# A nanobody against a DUF2294 domain-containing protein

The target was a DUF2294 domain-containing protein from Actinomycetota: MAIADGPLDGEALLSAITDAMIGLHERYYHRPPVTAKCQLMGDDLLACVLGSVYTDVEKTLIEIERAPIVQDNRNAFQRAMEGRFISAVETLSGRAVVLFISSHNIGPDLEVELFFFADPP

The starting nanobody, numbered sequentially like the target, was: QVQLQESGGGLVQAGGSLRLSCAASGSIADMDVLGWYRQAPGKLRELVAAILDQDILYYADSVKGRFTISRDNAKNTVYLQMNSLKAEDTAVYYCNAPLYRGGRSYYYWGQGTQVTVSS

A model of the two together, with the target as the first chain:
């Protein structure tokens, strides 16, 4: 069912995916990550690392040792929004995503988004 | 299942403009991504422009500054405004909205609309 017309590659494609990840985070968390980098590993794994993602309220919760609340909230939100992230990556890359994994780290402040592609075009 | 119908193609001279329309049989308000694609003879189909989420847009480098994608949910239509057309823009243009389901995207292509740019 995949309809990709070419392979996932090129710095222009990775830049477009990075911009989409930033835009989606800004829209849904009302704060863009401070850093963002995406890279294709081999030919079937796209990894996006976003840094400094927590809001001021979330940082306060982490400082008073309530980090699991922040992580649970972020994980639930990412699960609710996964279709939007997947659709953007599939549209830009032309490849089907068969697995999406999102994880947040408390220290250092990093979010990882992993997109596993089906067989290459 | 939403079906999409392209229109607005035709013959235009280089430097001219066209606006393509993509009418949907169902509501486009529920679609996450809406895009325009093109395929020239002997070439692969390529993504030209997309609405990835509301005001998060993508344009291929070859069309940046010349093409504008937009949507009108009330009219259930997606548009591609094409300005400063070049011969290399000659292609069949398709609109599409991938359906995300079960961890996969599904695409259903129509016949498209032909755009021909003459010198």
């Amino acid at each position: 069912m995949a309809i990709a017309d070419g392979p996932l590659d090129g710095e222009a494609l990775l830049s477009a995916i990075t911009d989409a990840m930033i835009g989606l985070h800004e829209r849904y968390y009302h704060r863009p990550p401070v850093t963002a980098k995406c890279q294709l590993m081999g030919d079937d794994l796209l990894a996006c690392v976003l840094g400094s993602v927590y809001t001021d309220v979330e940082k306060t919760l982490i400082e008073i040792e309530r980090a699991p609340i922040v992580q649970d909230n972020r994980n639930a939100f990412q699960r609710a929004m996964e279709g939007r992230f997947i659709s953007a990556v599939e549209t830009l890359s032309g490849r089907a995503v068969v697995l999406f994994i999102s994880s947040h780290n408390i220290g250092p402040d990093l979010e990882v988004e992993l997109f596993f592609f089906a067989d290459p075009p | 299942q939403v079906q999409l119908q392209e229109s607005g193609g035709g013959l235009v001279q280089a430097g001219g403009s066209l606006r393509l329309s993509c009418a949907a049989s169902g509501s486009i308000a529920d679609m996450d991504v809406l895009g325009w694609y093109r395929q020239a003879p002997g070439k692969l189909r390529e993504l030209v422009a997309a609405i990835l989420d509301q005001d998060i847009l993508y344009y291929a480098d070859s069309v940046k500054g010349r093409f504008t994608i937009s949507r009108d949910n009330a009219k259930n239509t997606v548009y591609l405004q094409m300005n400063s057309l070049k011969a290399e823009d000659t292609a069949v243009y398709y609109c599409n909205a991938p359906l995300y389901r079960g961890g996969r995207s599904y695409y259903y292509w129509g016949q498209g609309t032909q755009v021909t740019v003459s010198s």

All structures were computed, and the effect of each swap was inferred from the modelled interface rather than measured.

1. The first candidate carried S105N in the binder's CDR3, where serine had hydrogen-bonded to Glu90 on a target helix. It was a better predicted binder and became the running best. Asn105 kept that bond and added one to the target's Ser87, probably because the longer amide could bridge these polar neighbors.

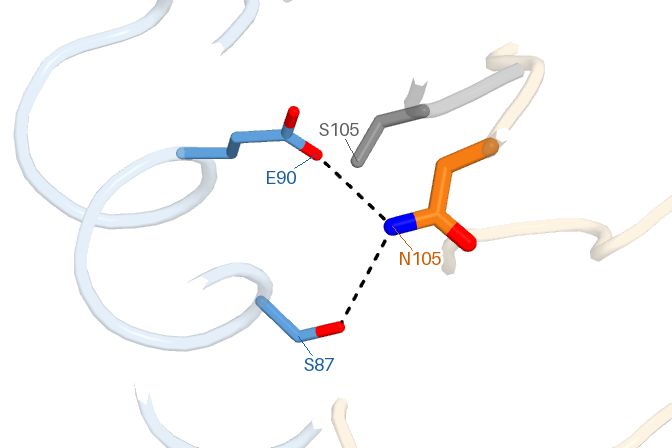
S105N beside the target's Ser87 and Glu90, with the old side chain in gray, the new one in orange and target residues in blue. Only one of the repeated predictions is pictured each time, with dashes for its possible hydrogen bonds; the discussion ignores those that don't recur across predictions.

2. V33Q in CDR1 was paired with D53Q in CDR2. Val33 had rested against the target's Ser87, while Asp53 had formed salt bridges with its Arg27 and Arg84, hydrogen-bonded to Tyr28 and touched Leu24. The pair was predicted to weaken binding greatly and was dropped. No reliable complex emerged. Removing the negative charge between the arginines was a plausible cause, although the longer, polar side chain at 33 could also have interfered.

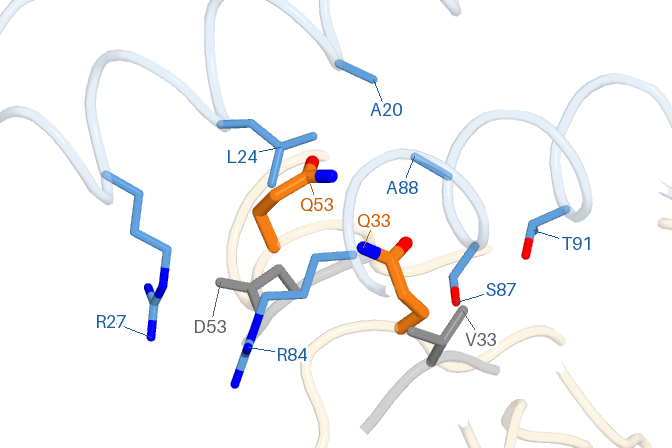
D53Q and V33Q with the target's Arg27, Arg84, Ser87 and Thr91.

3. I56V shortened a CDR2 side chain lying against the target's Gly23 and Leu24, and P98A replaced a CDR3 proline that only grazed its Ser87. Predicted binding was essentially unchanged, so the running best stood. Val56 covered the same helical patch, suggesting that isoleucine's extra carbon was dispensable. Ala98 made no lasting contact, and small gains and losses appeared elsewhere.

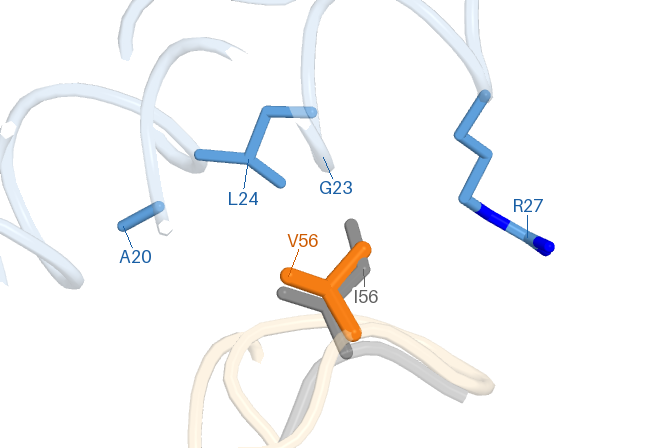
I56V against the target's Gly23 and Leu24.

4. This candidate combined Q54D in CDR2 with Y107I in CDR3. Gln54 had hydrogen-bonded to the target's Arg27, and Tyr107 had lain against its Ile3 and Glu90, hydrogen-bonding to the latter. The result was a far poorer predicted binder and was set aside. Asp54 scarcely reached Arg27 despite its complementary charge, and Ile107 merely brushed the target's Ala96. Both replacements may have been too short, and isoleucine also lacked a hydroxyl for Glu90.

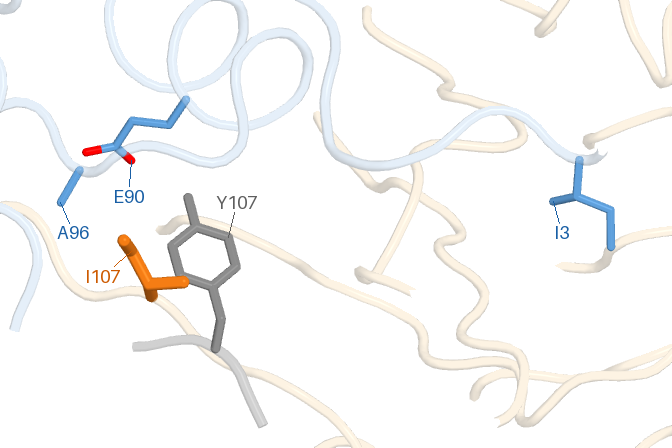
Y107I with the target's Ile3, Glu90 and Ala96.

5. D53V replaced the binder's aspartate between the target's Arg27 and Arg84, and N105H replaced the asparagine bonded to its Ser87 and Glu90. By the model, this candidate was much less likely to bind, and neither swap was kept. The nanobody could not be placed with confidence. Valine offered the arginines neither charge nor hydrogen bonds, a likely liability, though histidine's share remained unknown.

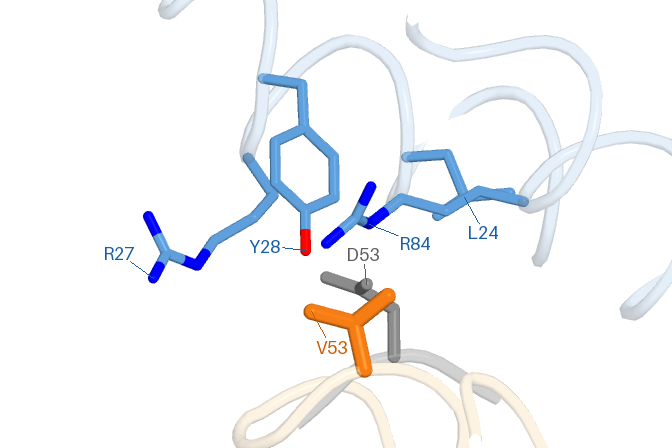
D53V among the target's Leu24, Arg27, Tyr28 and Arg84.

6. Y58L and N105F came next. Tyr58 in CDR2 had covered a hydrophobic patch formed by the target's Leu8, Ala16 and Leu92, while Asn105 had bonded to its Ser87 and Glu90. Together the swaps were predicted to weaken binding severely, and both were discarded. The binding arrangement became uncertain. Leucine may have covered too little of the patch, and phenylalanine brought a bulky nonpolar ring to a polar site.

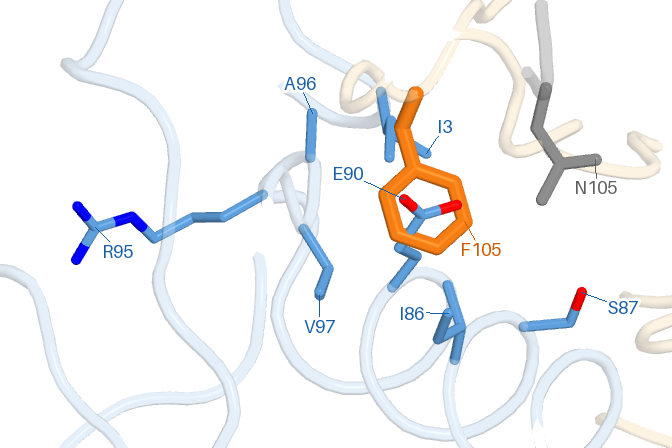
N105F, laid onto the earlier design's pose, near the target's Ile86, Ser87 and Glu90.

7. Within CDR2, L52F was joined by I56V. Leu52 had contacted the target's Ala88, Thr91 and Leu92, and Ile56 its Gly23 and Leu24. This candidate was more likely to bind, by the model, and became the running best with both swaps. Phe52 retained leucine's partners and also reached the target's Ala20, while Val56 preserved isoleucine's contacts. The binder's Asp32 gained a hydrogen bond to Ser87. The ring plausibly filled the space over the helical alanines more completely, although L52F was not tested alone.

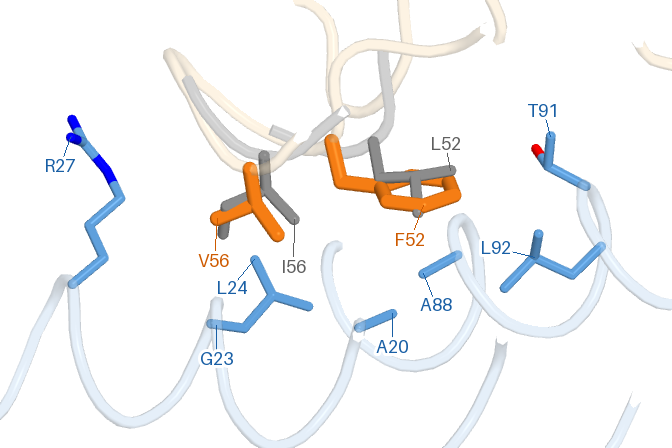
L52F and I56V with the target's Ala20, Gly23, Leu24, Ala88, Thr91 and Leu92.

8. D53L was combined with Y58W. Asp53 had engaged the target's Arg27, Tyr28 and Arg84, and Tyr58 its Leu8, Ala16 and Leu92. The candidate proved a much poorer predicted binder and went no further. The model found no dependable way to dock it. Leucine resembled aspartate in shape but could form no salt bridges, and tryptophan may have been too large for its patch.

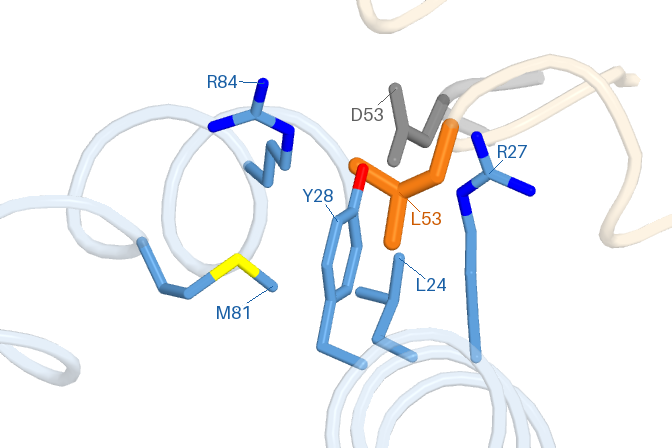
D53L, laid onto the earlier design's pose, near the target's Arg27, Tyr28 and Arg84.

9. Y58F, made alone, removed the hydroxyl from the binder's ring over the target's Leu8, Ala16 and Leu92. It made no appreciable difference to predicted binding, and tyrosine stayed. Phe58 touched the same residues, implying that this nonpolar patch had little use for the hydroxyl.

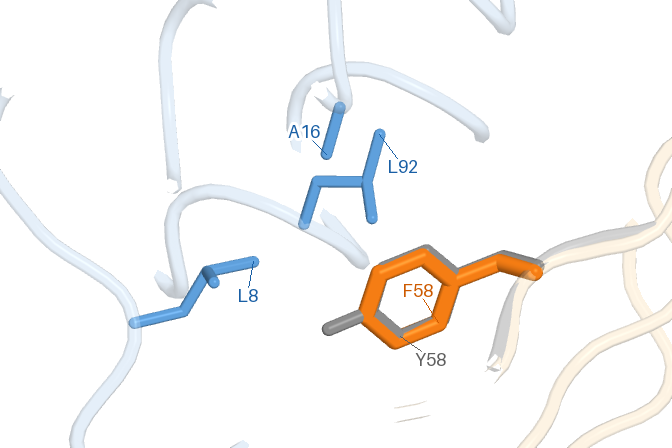
Y58F over the target's Leu8, Ala16 and Leu92.

10. P98A and N105S were made together in CDR3. Pro98 had been in only faint contact with the target's Thr91, and Asn105 had hydrogen-bonded to its Ser87 and Glu90. The pair was predicted to strengthen binding and passed into the running best. Ala98 had no persistent partner, and the restored Ser105 bonded only to Glu90. These contacts did not explain the gain, particularly since asparagine had earlier been preferred. Removing proline's backbone constraint may have changed which residue suited position 105.

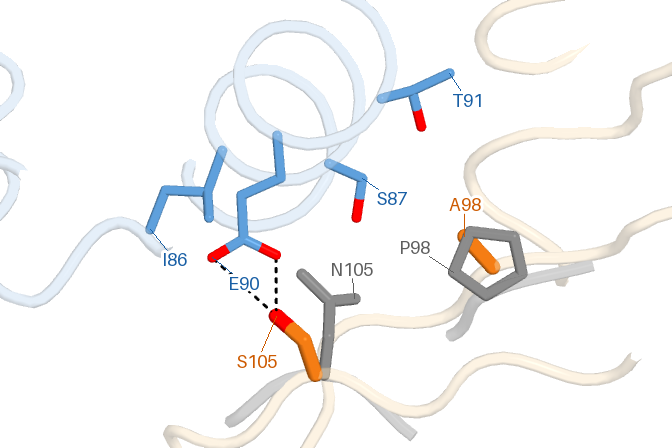
N105S and P98A near the target's Ser87, Glu90 and Thr91.

11. F52G and D55Y both altered CDR2. Phe52 had spanned the target's Ala20, Ala88, Thr91 and Leu92, and Asp55 had formed a salt bridge with its Arg27. This was a poorer predicted binder, and it was not retained. Gly52 held no stable contact, while Tyr55 lay along the target's Gly23, Leu24 and Arg27, and the binder's Leu57 picked up Ala20 and Ala88. The new packing may have partly offset the missing ring and salt bridge.

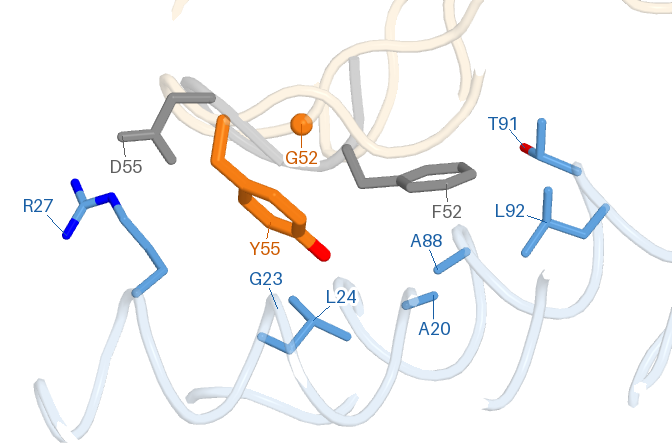
D55Y and F52G with the target's Ala20, Gly23, Leu24, Arg27, Ala88 and Leu92.

12. V33I enlarged the CDR1 residue lying against the target's Ser87 and Thr91, while D53N put an amide in place of the carboxylate bound to its Arg27, Tyr28 and Arg84. The model rated this candidate far less likely to bind, leaving the running best in place. It yielded no trustworthy complex. Because asparagine is nearly the size of aspartate, the result pointed to a need for charge at 53, though crowding by Ile33 could not be excluded.

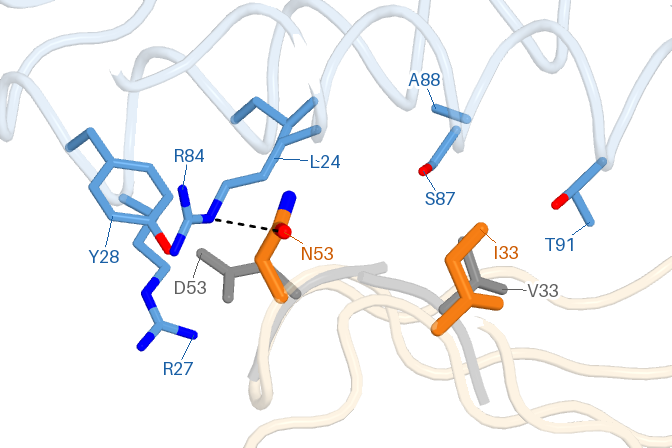
D53N and V33I with the target's Arg27, Tyr28, Arg84, Ser87 and Thr91.

13. The single swap L99Y changed a CDR3 leucine that just skimmed the target's Ser87. The candidate was neither a better nor a poorer predicted binder, and leucine was kept. Tyr99 made the same marginal contact, so the larger side chain apparently found no further surface to use.

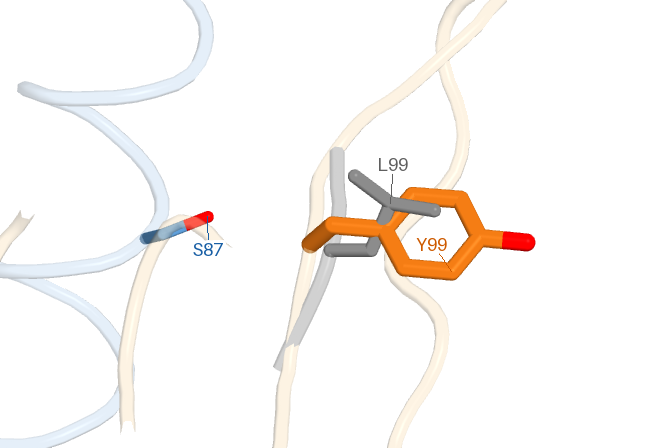
L99Y near the target's Ser87.

14. D53Y and D55H replaced the CDR2 aspartates. Both had formed salt bridges with the target's Arg27, and Asp53 had also engaged its Tyr28 and Arg84. The swaps were predicted to weaken binding sharply and were rejected. Tyr53 simply leaned against Arg27, and His55 touched Gly23. The binder's Phe52 left Ala20, Ala88 and Thr91 for Leu24, Tyr28 and Arg84, suggesting that the loop slid out of position without its acidic anchors.

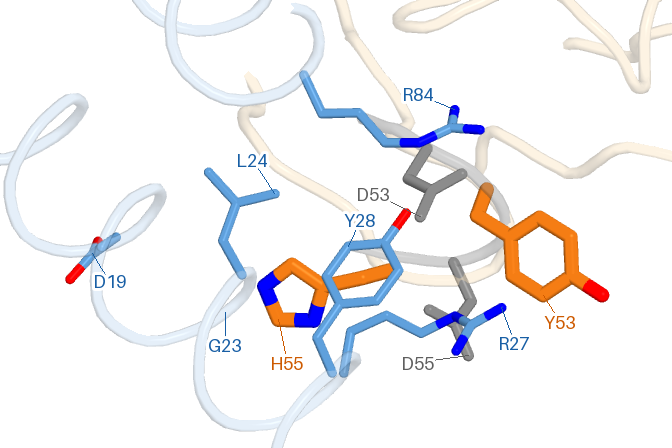
D53Y and D55H with the target's Gly23, Arg27, Tyr28 and Arg84.

15. D32T in CDR1 accompanied Y100F in CDR3. Asp32 had touched the target's Arg84 and hydrogen-bonded to its Ser87, while Tyr100 had lain over Glu82, Gly83 and Ile86, hydrogen-bonding to Glu82. By the model, the candidate was about as likely to bind as the running best, which it did not replace. Thr32 kept the Ser87 bond, and Phe100 kept the packing but lost the Glu82 bond. That bond may have been worth little, or the binder's Ser105 may have compensated with its new bond to Ser87.

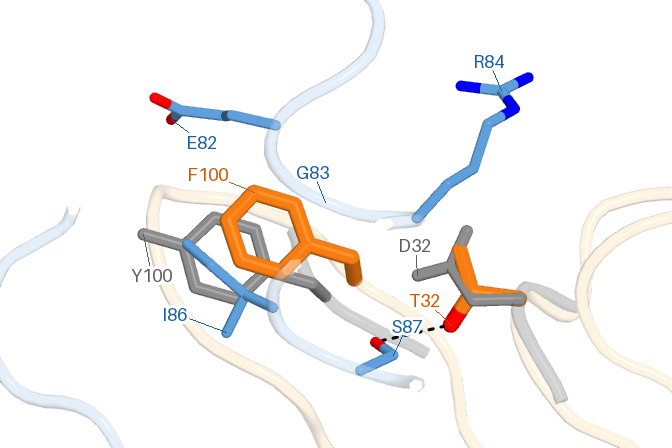
Y100F and D32T with the target's Glu82, Gly83, Arg84, Ile86 and Ser87.

16. Y58L was made alone, replacing the binder's ring over the target's Leu8, Ala16 and Leu92. A far poorer predicted binder resulted, and the swap was dropped. Leu58 reached only Ala16, and the binder also lost the contact of Leu47 with Thr91 and the bond from Tyr100 to Glu82. Since phenylalanine had been tolerated, the patch seemed to need the breadth of a ring. This swap could also have sufficed to explain the sixth candidate's result.

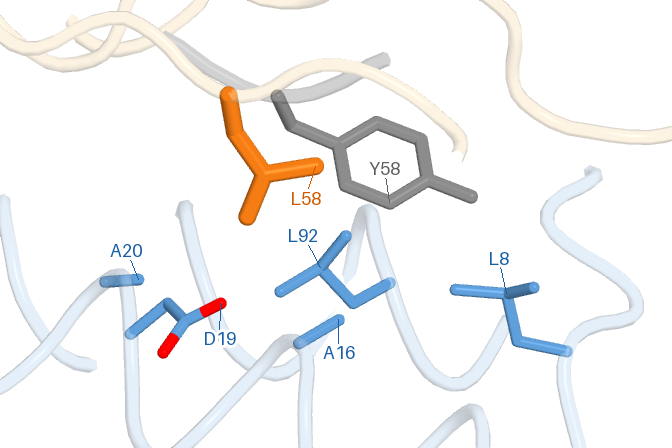
Y58L with the target's Leu8, Ala16 and Leu92.

The best design overall was the tenth candidate, which differed from the start by L52F, I56V and P98A. It was a far better predicted binder than the starting nanobody, with a confidently modelled interface.

Its sequence was: QVQLQESGGGLVQAGGSLRLSCAASGSIADMDVLGWYRQAPGKLRELVAAIFDQDVLYYADSVKGRFTISRDNAKNTVYLQMNSLKAEDTAVYYCNAALYRGGRSYYYWGQGTQVTVSS

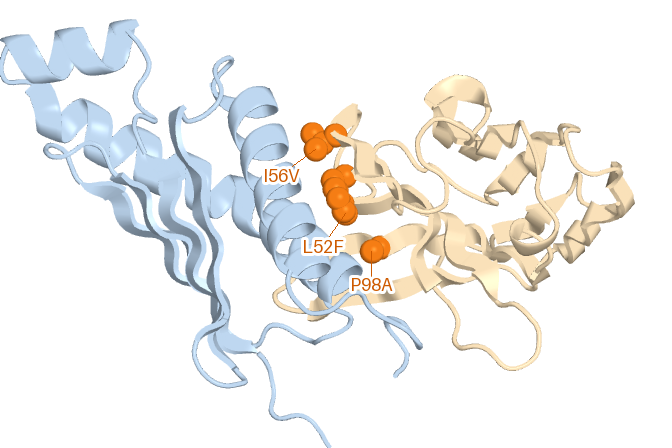
The final complex, with the target in pale blue, the binder in pale orange and the side chains that differ from the start as orange spheres.

The predictions favored a binder whose CDR2 combined negative charge with aromatic packing. Asp53 sat between the target's Arg27 and Arg84 and bonded to Tyr28, with the binder's Asp55 also engaging Arg27. Every candidate lacking Asp53 was a much poorer predicted binder, although each carried a second swap. The clearest isolated preference was at binder position 58, where tyrosine or phenylalanine suited the target's Leu8, Ala16 and Leu92 and leucine did not. The best design also placed phenylalanine at 52, over the target's Ala20, Ala88, Thr91 and Leu92, and a compact valine at 56, against Gly23 and Leu24.

In CDR3, the predictions favored a small polar residue at 105 facing the target's Glu90, with serine alongside Ala98 in the best design. Binder positions 32, 99 and 100 tolerated the swaps tried, with a ring retained at 100. On evidence from paired swaps, the changes to avoid were removing the charge at 53, enlarging Val33, stripping the ring from 52, placing a ring at 105, and shortening Gln54 and Tyr107.